User: The target is a LytTr DNA-binding domain protein from Deltaproteobacteria bacterium ADurb.BinA014.

Target sequence: MQKKPRPADPDVLYSAILKLVSPLKPVPCQAVGSMIFVNPEEIAFITTVPGGLDIVDINNARWKRFDTLTALAEKFKIDPLFFKASRSEIINLRQVRALFVTPTSTREVSFKSLPADVRVSIADSSYAAFKKAMGISDKADAALKFEPKGRSKNAKK

Starting minibinder: SRIEELIEDMRAYYYRIWQLHEKYKSIYAQGDSEEAVEELERILKEILELMAKYQAAKKELEALQ

Backbone model:
Amino acid sequence: MQKKPRPADPDVLYSAILKLVSPLKPVPCQAVGSMIFVNPEEIAFITTVPGGLDIVDINNARWKRFDTLTALAEKFKIDPLFFKASRSEIINLRQVRALFVTPTSTREVSFKSLPADVRVSIADSSYAAFKKAMGISDKADAALKFEPKGRSKNAKK
Amino acid sequence: SRIEELIEDMRAYYYRIWQLHEKYKSIYAQGDSEEAVEELERILKEILELMAKYQAAKKELEALQ
């Protein structure tokens, strides 16, 4: 019997996968006295703030954009990276680290290169679509462990 | 709508492809044992099937627009 040769190198496979999706254009953001262009693959999430949006990248840097979440979500509508988690936030699905159930039965996600306490809530109305996008079965969802109560209410502040 | 359904399906296929690629890369780095090569082949087959599903959904989406 002969040994099977190794399948394709992971880098060759990576390149083949990238051909499925055209490269995203950099996202222009406001800086003090200038404009910067954020790589969409390096965005962790986008959140509403007074006056516009904060774009939070994988280095925990925040970049301003003077836009509405709805307008930006329409721009990303067919982009497989971005998922509108709620009325107030869009997340990059490739940057999600973990899914949590809070003591009040809400779902939150953390991000791969950000502190675990940097989280985005998934609205109940969006959760079925989120599970489908992430491949989360109803069994796996039901097995999620509730976080301990009282974590966020430390009176010693 | 069918357009929204196709977009959701494409998103799911894309995410699963990238999950499998991370697993493939991890196993590839472990060496070339018979078990590792068989697992790599199984993962590669699944990636190729998902890529075909993604491309079919994309083609249908383009025809509807």

Advisor: Every structure and effect here comes from computational prediction rather than measurement.

User: Imagine mutating the binder from Y to F at position 24, Y to S at 28 and E to G at 35. How does affinity compare?

Advisor: Predicted affinity is comparable, so the starting binder remains the parent sequence. F24 keeps the packing but lacks the hydroxyl to hydrogen-bond with target A8. Small S28 gives up target R6 and D9, and position 35 has no steady contact either way. These losses appear tolerable here.

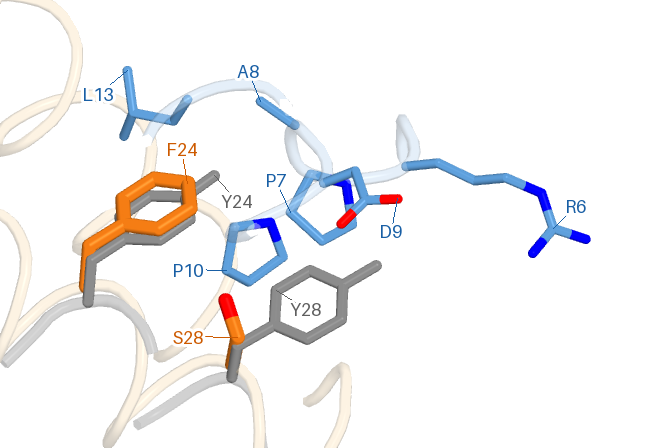
Y to F at 24 and Y to S at 28 near target R6, A8 and P10, with old side chains gray, new ones orange and target residues blue. In every panel, a dashed line is a polar contact in that particular model; only those that persist from model to model count as bonds in the text.

User: What do R to W at position 11, Y to E at 28 and K to V at 58 do?

Advisor: They greatly weaken predicted binding and are discarded. In the parent, R11, Y28 and K58 hydrogen-bond with target F82, R6 and L20, respectively. The variant has no reliable placement, so the cause is unclear.

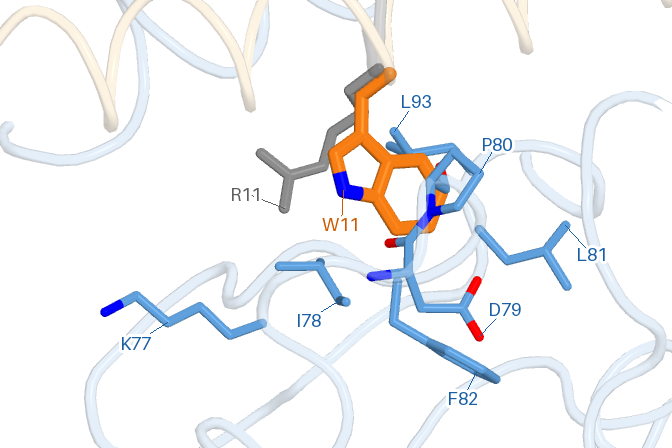
R to W at 11, overlaid on the earlier pose, near target P80 and F82.

User: Is A to P at position 12 harmful or helpful?

Advisor: Helpful, by prediction, and it joins the parent sequence. A12 only grazes target K132 and A133, whereas P12 rests against both. Proline usually strains a helix, but its ring may fill this gap.

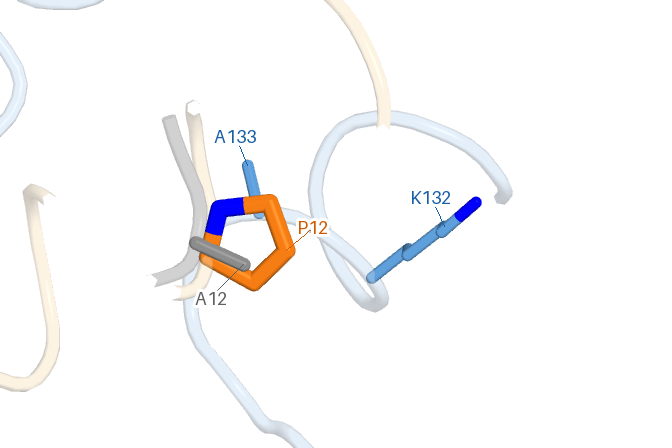
A to P at 12 beside target K132 and A133.

User: I'm tempted to drop M to F at position 10 with Q to M at 65. Would I miss a better binder?

Advisor: No, drop it; predicted binding declines. F10 finds no steady partner, while M65 reaches target I78. Binder E4 gains a salt bridge to target K77, but binder D9 loses its bridge to K132. Neither mutation can be singled out.

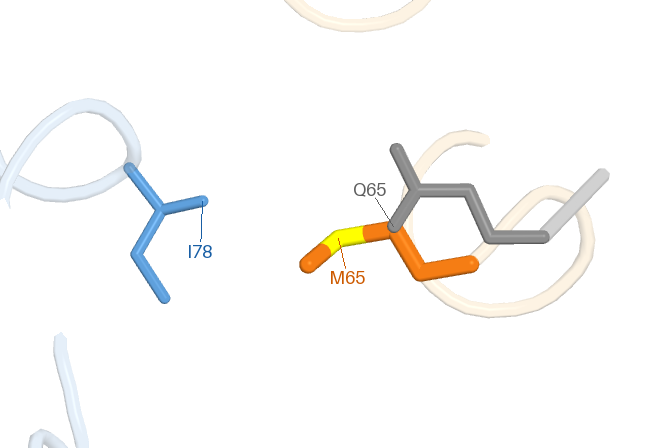
Q to M at 65 beside target I78.

User: How would affinity compare with Y to Q at position 24, L to V at 40 and L to V at 44?

Advisor: Predicted affinity is far lower, with no dependable pose, so the parent stays. The original side chains together cover target P7, A8, P10 and L13. Smaller or more polar replacements may leave that patch poorly covered.

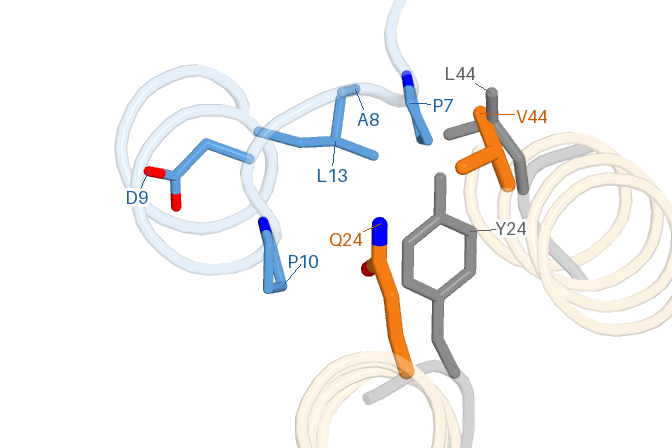
Y to Q at 24 and L to V at 44 near target P10 and L13.

User: What does V to N at position 37 do?

Advisor: Predicted binding holds steady, and the parent is unchanged. V37 skims the target's N-terminal loop; N37 hydrogen-bonds to R6 and touches P7 there, while binder Y24 loses P7. The trade seems even.

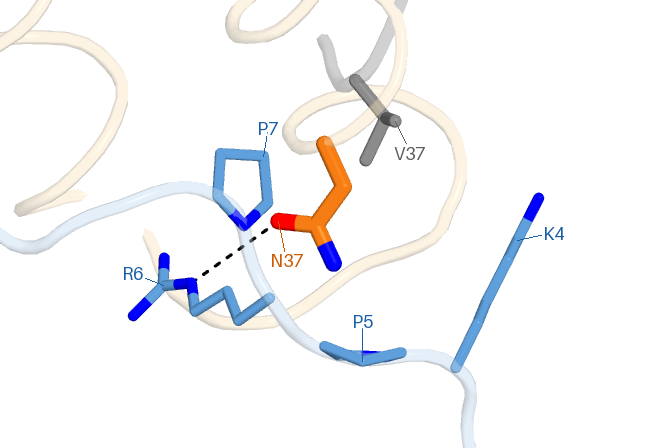
V to N at 37 near target R6 and P7.

User: Are Y to M at position 14 and W to L at 18 harmful or helpful?

Advisor: Very helpful in the prediction, and both enter the parent sequence. M14 keeps target V21 and L81, trading P80 and R94 for I17 and L20. L18 leaves target Y14, I17 and L18, keeps R94 and gains L81. Binder R11 also gains target L93 and a hydrogen bond to P80's backbone. Slimmer hydrophobic side chains may seat the helix better, though the credit belongs to the pair.

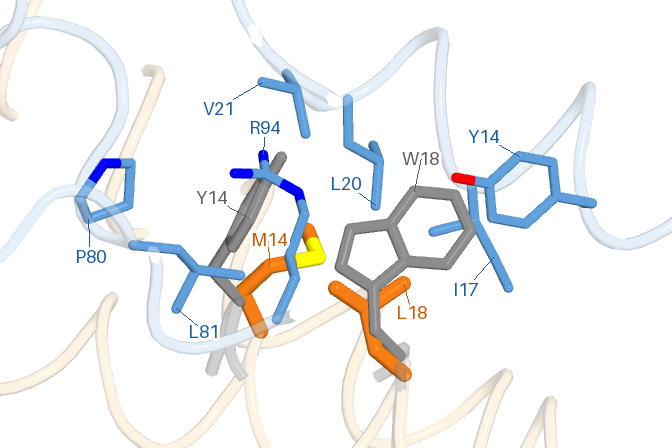
Y to M at 14 and W to L at 18 among target I17, L20, L81 and R94.

User: Would skipping R to M at position 11 mean missing a better binder?

Advisor: No, skip it; predicted binding falls sharply. R11 lies against target P80, F83, L93 and A133 and hydrogen-bonds to the backbone. M11 instead meets target L24 and K25 in a shifted pose. Arginine's long stem and polar tip probably help position the binder.

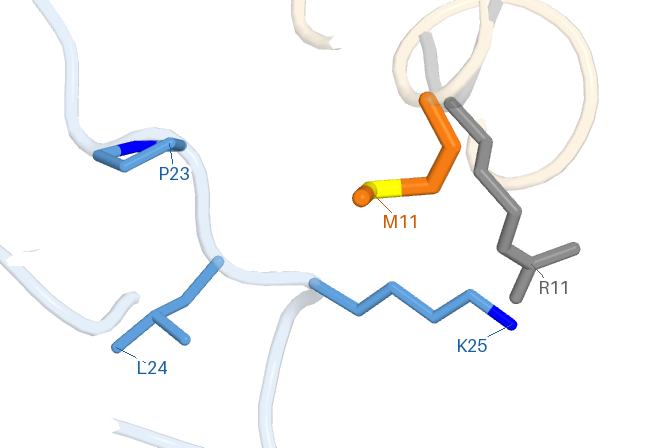
R to M at 11 near target L24 and K25.

User: Imagine R to L at position 11, E to D at 22 and M to L at 51. How does affinity compare?

Advisor: It is predicted to be far lower, so the parent stands. L11 retains target P80, F83 and A133 but loses L93 and the hydrogen bond. L51 largely withdraws from target A16, I17 and L20, and position 22 stays unengaged. Shorter reach at either 11 or 51 could contribute.

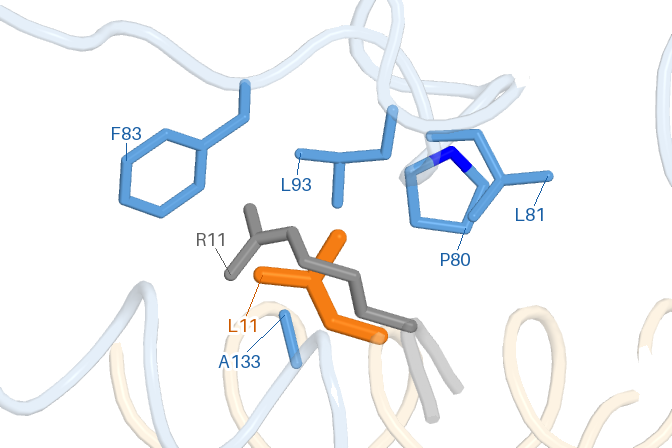
R to L at 11 among target P80, F83 and A133.

User: What do D to E at position 9, E to N at 22 and Y to V at 54 do?

Advisor: Nothing notable to predicted binding, and they aren't kept. The pose shifts: E9 lacks the salt bridge to target K132, N22 brushes M134, and V54 exchanges L20 and P80 for V21. Binder R11 loses its hydrogen bond and some packing, perhaps offset by binder I7 meeting target K77 and I78.

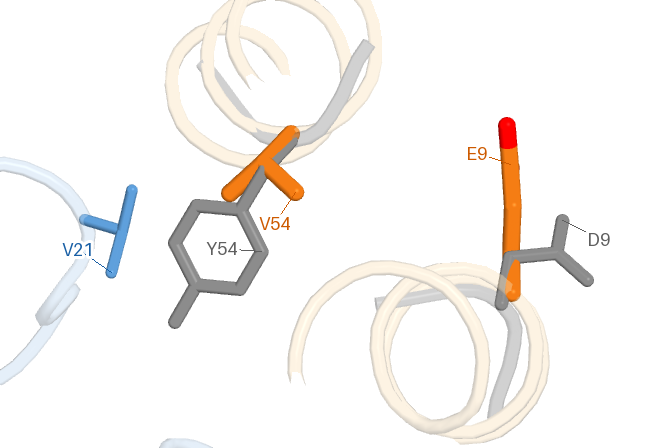
Y to V at 54 and D to E at 9, with target V21.

User: Is Y to R at position 15 harmful or helpful?

Advisor: Very harmful, as modelled, so Y15 stays. Its ring lies against target L93 and M134; arginine swaps that for a hydrogen bond to A133's backbone. A charged group is probably a poor cover for this hydrophobic patch.

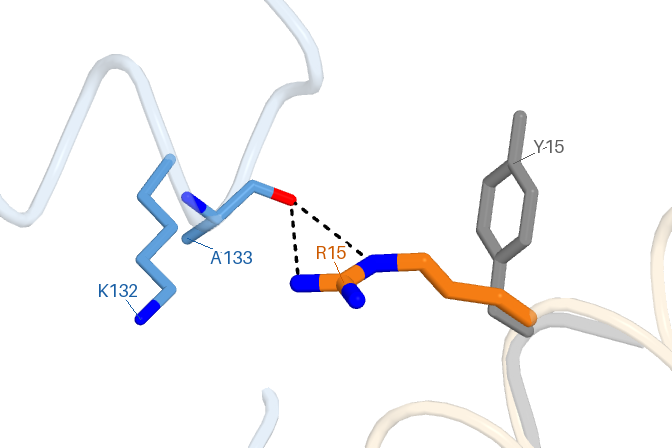
Y to R at 15 near target K132 and A133.

User: I'm tempted to drop E to F at position 8. Would I miss anything?

Advisor: No, drop it; predicted binding is much weaker. E8 hardly reaches target K132, whereas F8 contacts both K132 and A129, and binder R11 loses target L93. These contacts don't readily explain so large a decline.

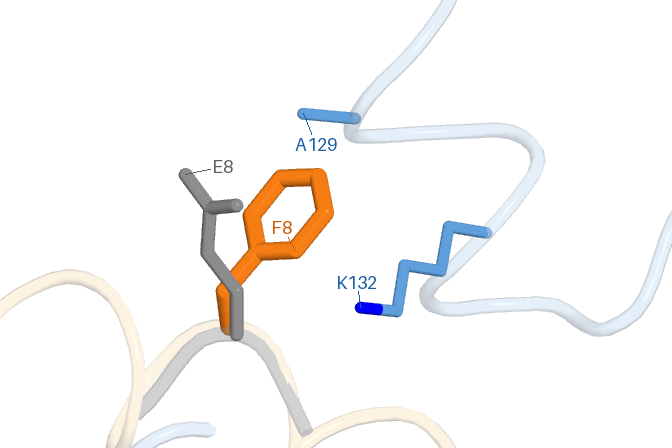
E to F at 8 beside target A129 and K132.

User: How would affinity compare with only Y to L at position 28?

Advisor: Predicted affinity is far lower, so Y28 stays. L28 touches target P7 and P10, but R6 slips away from binder positions 28, 31 and 32. The earlier design carrying serine here also lost R6 without a penalty, albeit with a different parent, so that loss alone is no explanation.

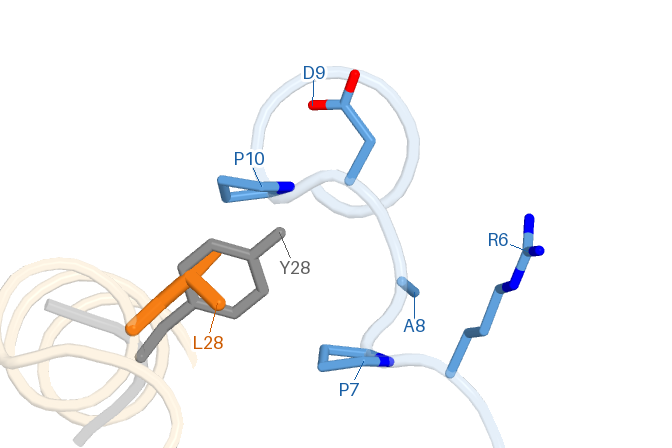
Y to L at 28 near target R6, P7 and P10.

User: What does E to L at position 41 do?

Advisor: Predicted binding barely moves, and the parent is retained. The salt bridge to target K4 gives way to packing against P7, while binder D32 forms a bridge to target R6. This loop seems to accept alternative contacts.

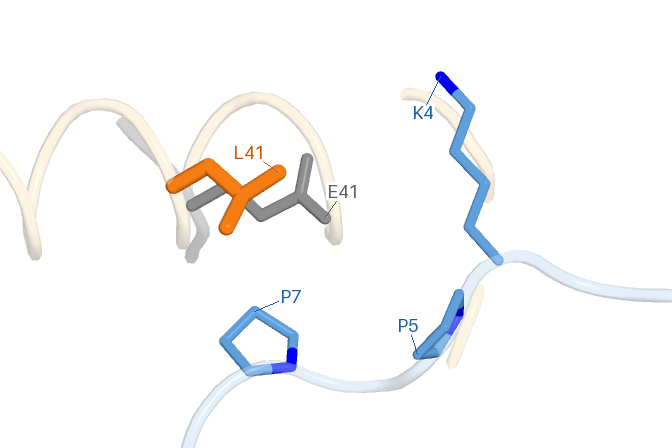
E to L at 41 near target K4 and P7.

User: Are P to Q at position 12, H to L at 21 and Y to K at 54 harmful or helpful?

Advisor: They are predicted to be very harmful and are set aside. No credible pose emerges, so blame is uncertain. One candidate is losing binder H21, which hydrogen-bonds to target P10's backbone while nestling against L13, Y14 and I17. Leucine cannot make that bond.

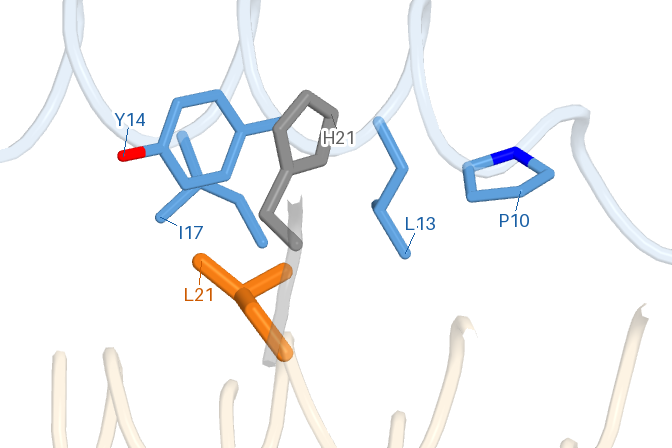
H to L at 21 near target P10, L13, Y14 and I17.

User: Would I miss a better binder by dropping H to I at position 21, G to Q at 31 and Q to G at 55?

Advisor: No, drop it; predicted binding declines steeply. I21 keeps histidine's packing without the hydrogen bond. Q31 loses the backbone bond to target R6, and G55 scarcely reaches target L20. This again suggests a polar role for position 21, without isolating it.

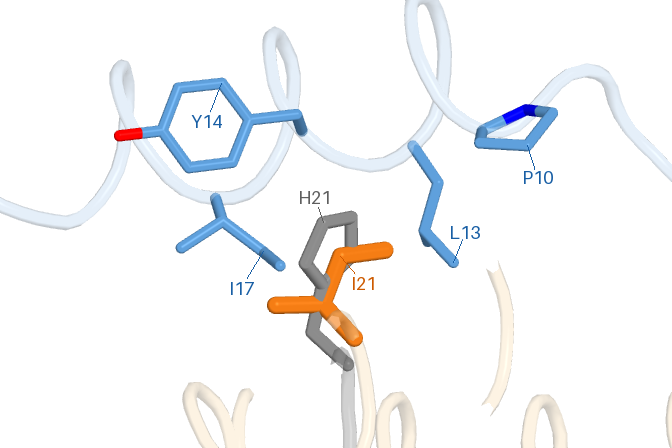
H to I at 21 near target P10, L13, Y14 and I17.

User: Imagine E to N at position 8, P to A at 12 and L to A at 40. How does affinity compare?

Advisor: Predicted affinity is higher, and all three are carried forward. N8 settles against target K132, and A12 keeps K132 but loses A133. A40 retreats from target P7, while binder Y28 and E41 gain contact with it, Y28 through a hydrogen bond to its backbone. Alanine may make room for the loop, but no mutation is isolated.

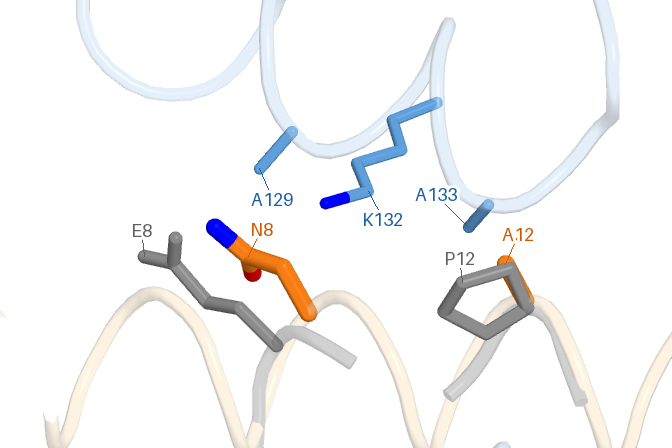
P to A at 12 and E to N at 8 near target A129, K132 and A133.

User: Which design is best overall?

Advisor: That last one, which is predicted to bind far better than the starting binder and has a confidently modelled interface.

Final sequence: SRIEELINDMRAYMYRILQLHEKYKSIYAQGDSEEAVEEAERILKEILELMAKYQAAKKELEALQ

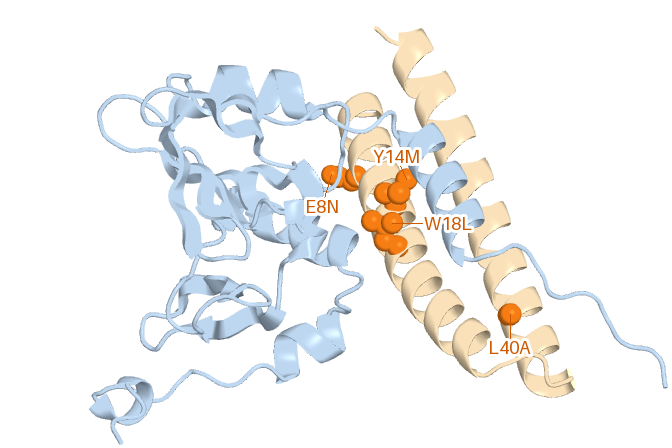
The final complex, with the target pale blue, the binder pale orange and side chains differing from the start as orange spheres.

User: What does this target want from a binder?

Advisor: The predictions favor arginine at binder position 11, against target P80, F83 and L93, and tyrosine at 15, covering L93 and M134. They favor slim hydrophobic side chains at 14 and 18 together, near target L81, and tyrosine over leucine at 28, along the N-terminal loop. With less certainty, they favor histidine at 21, an aromatic ring at 24, and hydrophobic L44 and M51 facing the target helix from L13 to L20.

The individual mutations they disfavor are methionine at 11, arginine at 15, leucine at 28 and phenylalanine at 8, where asparagine is accepted. Position 12 accommodates alanine or proline, and 37 and 41 tolerate both polar and hydrophobic side chains.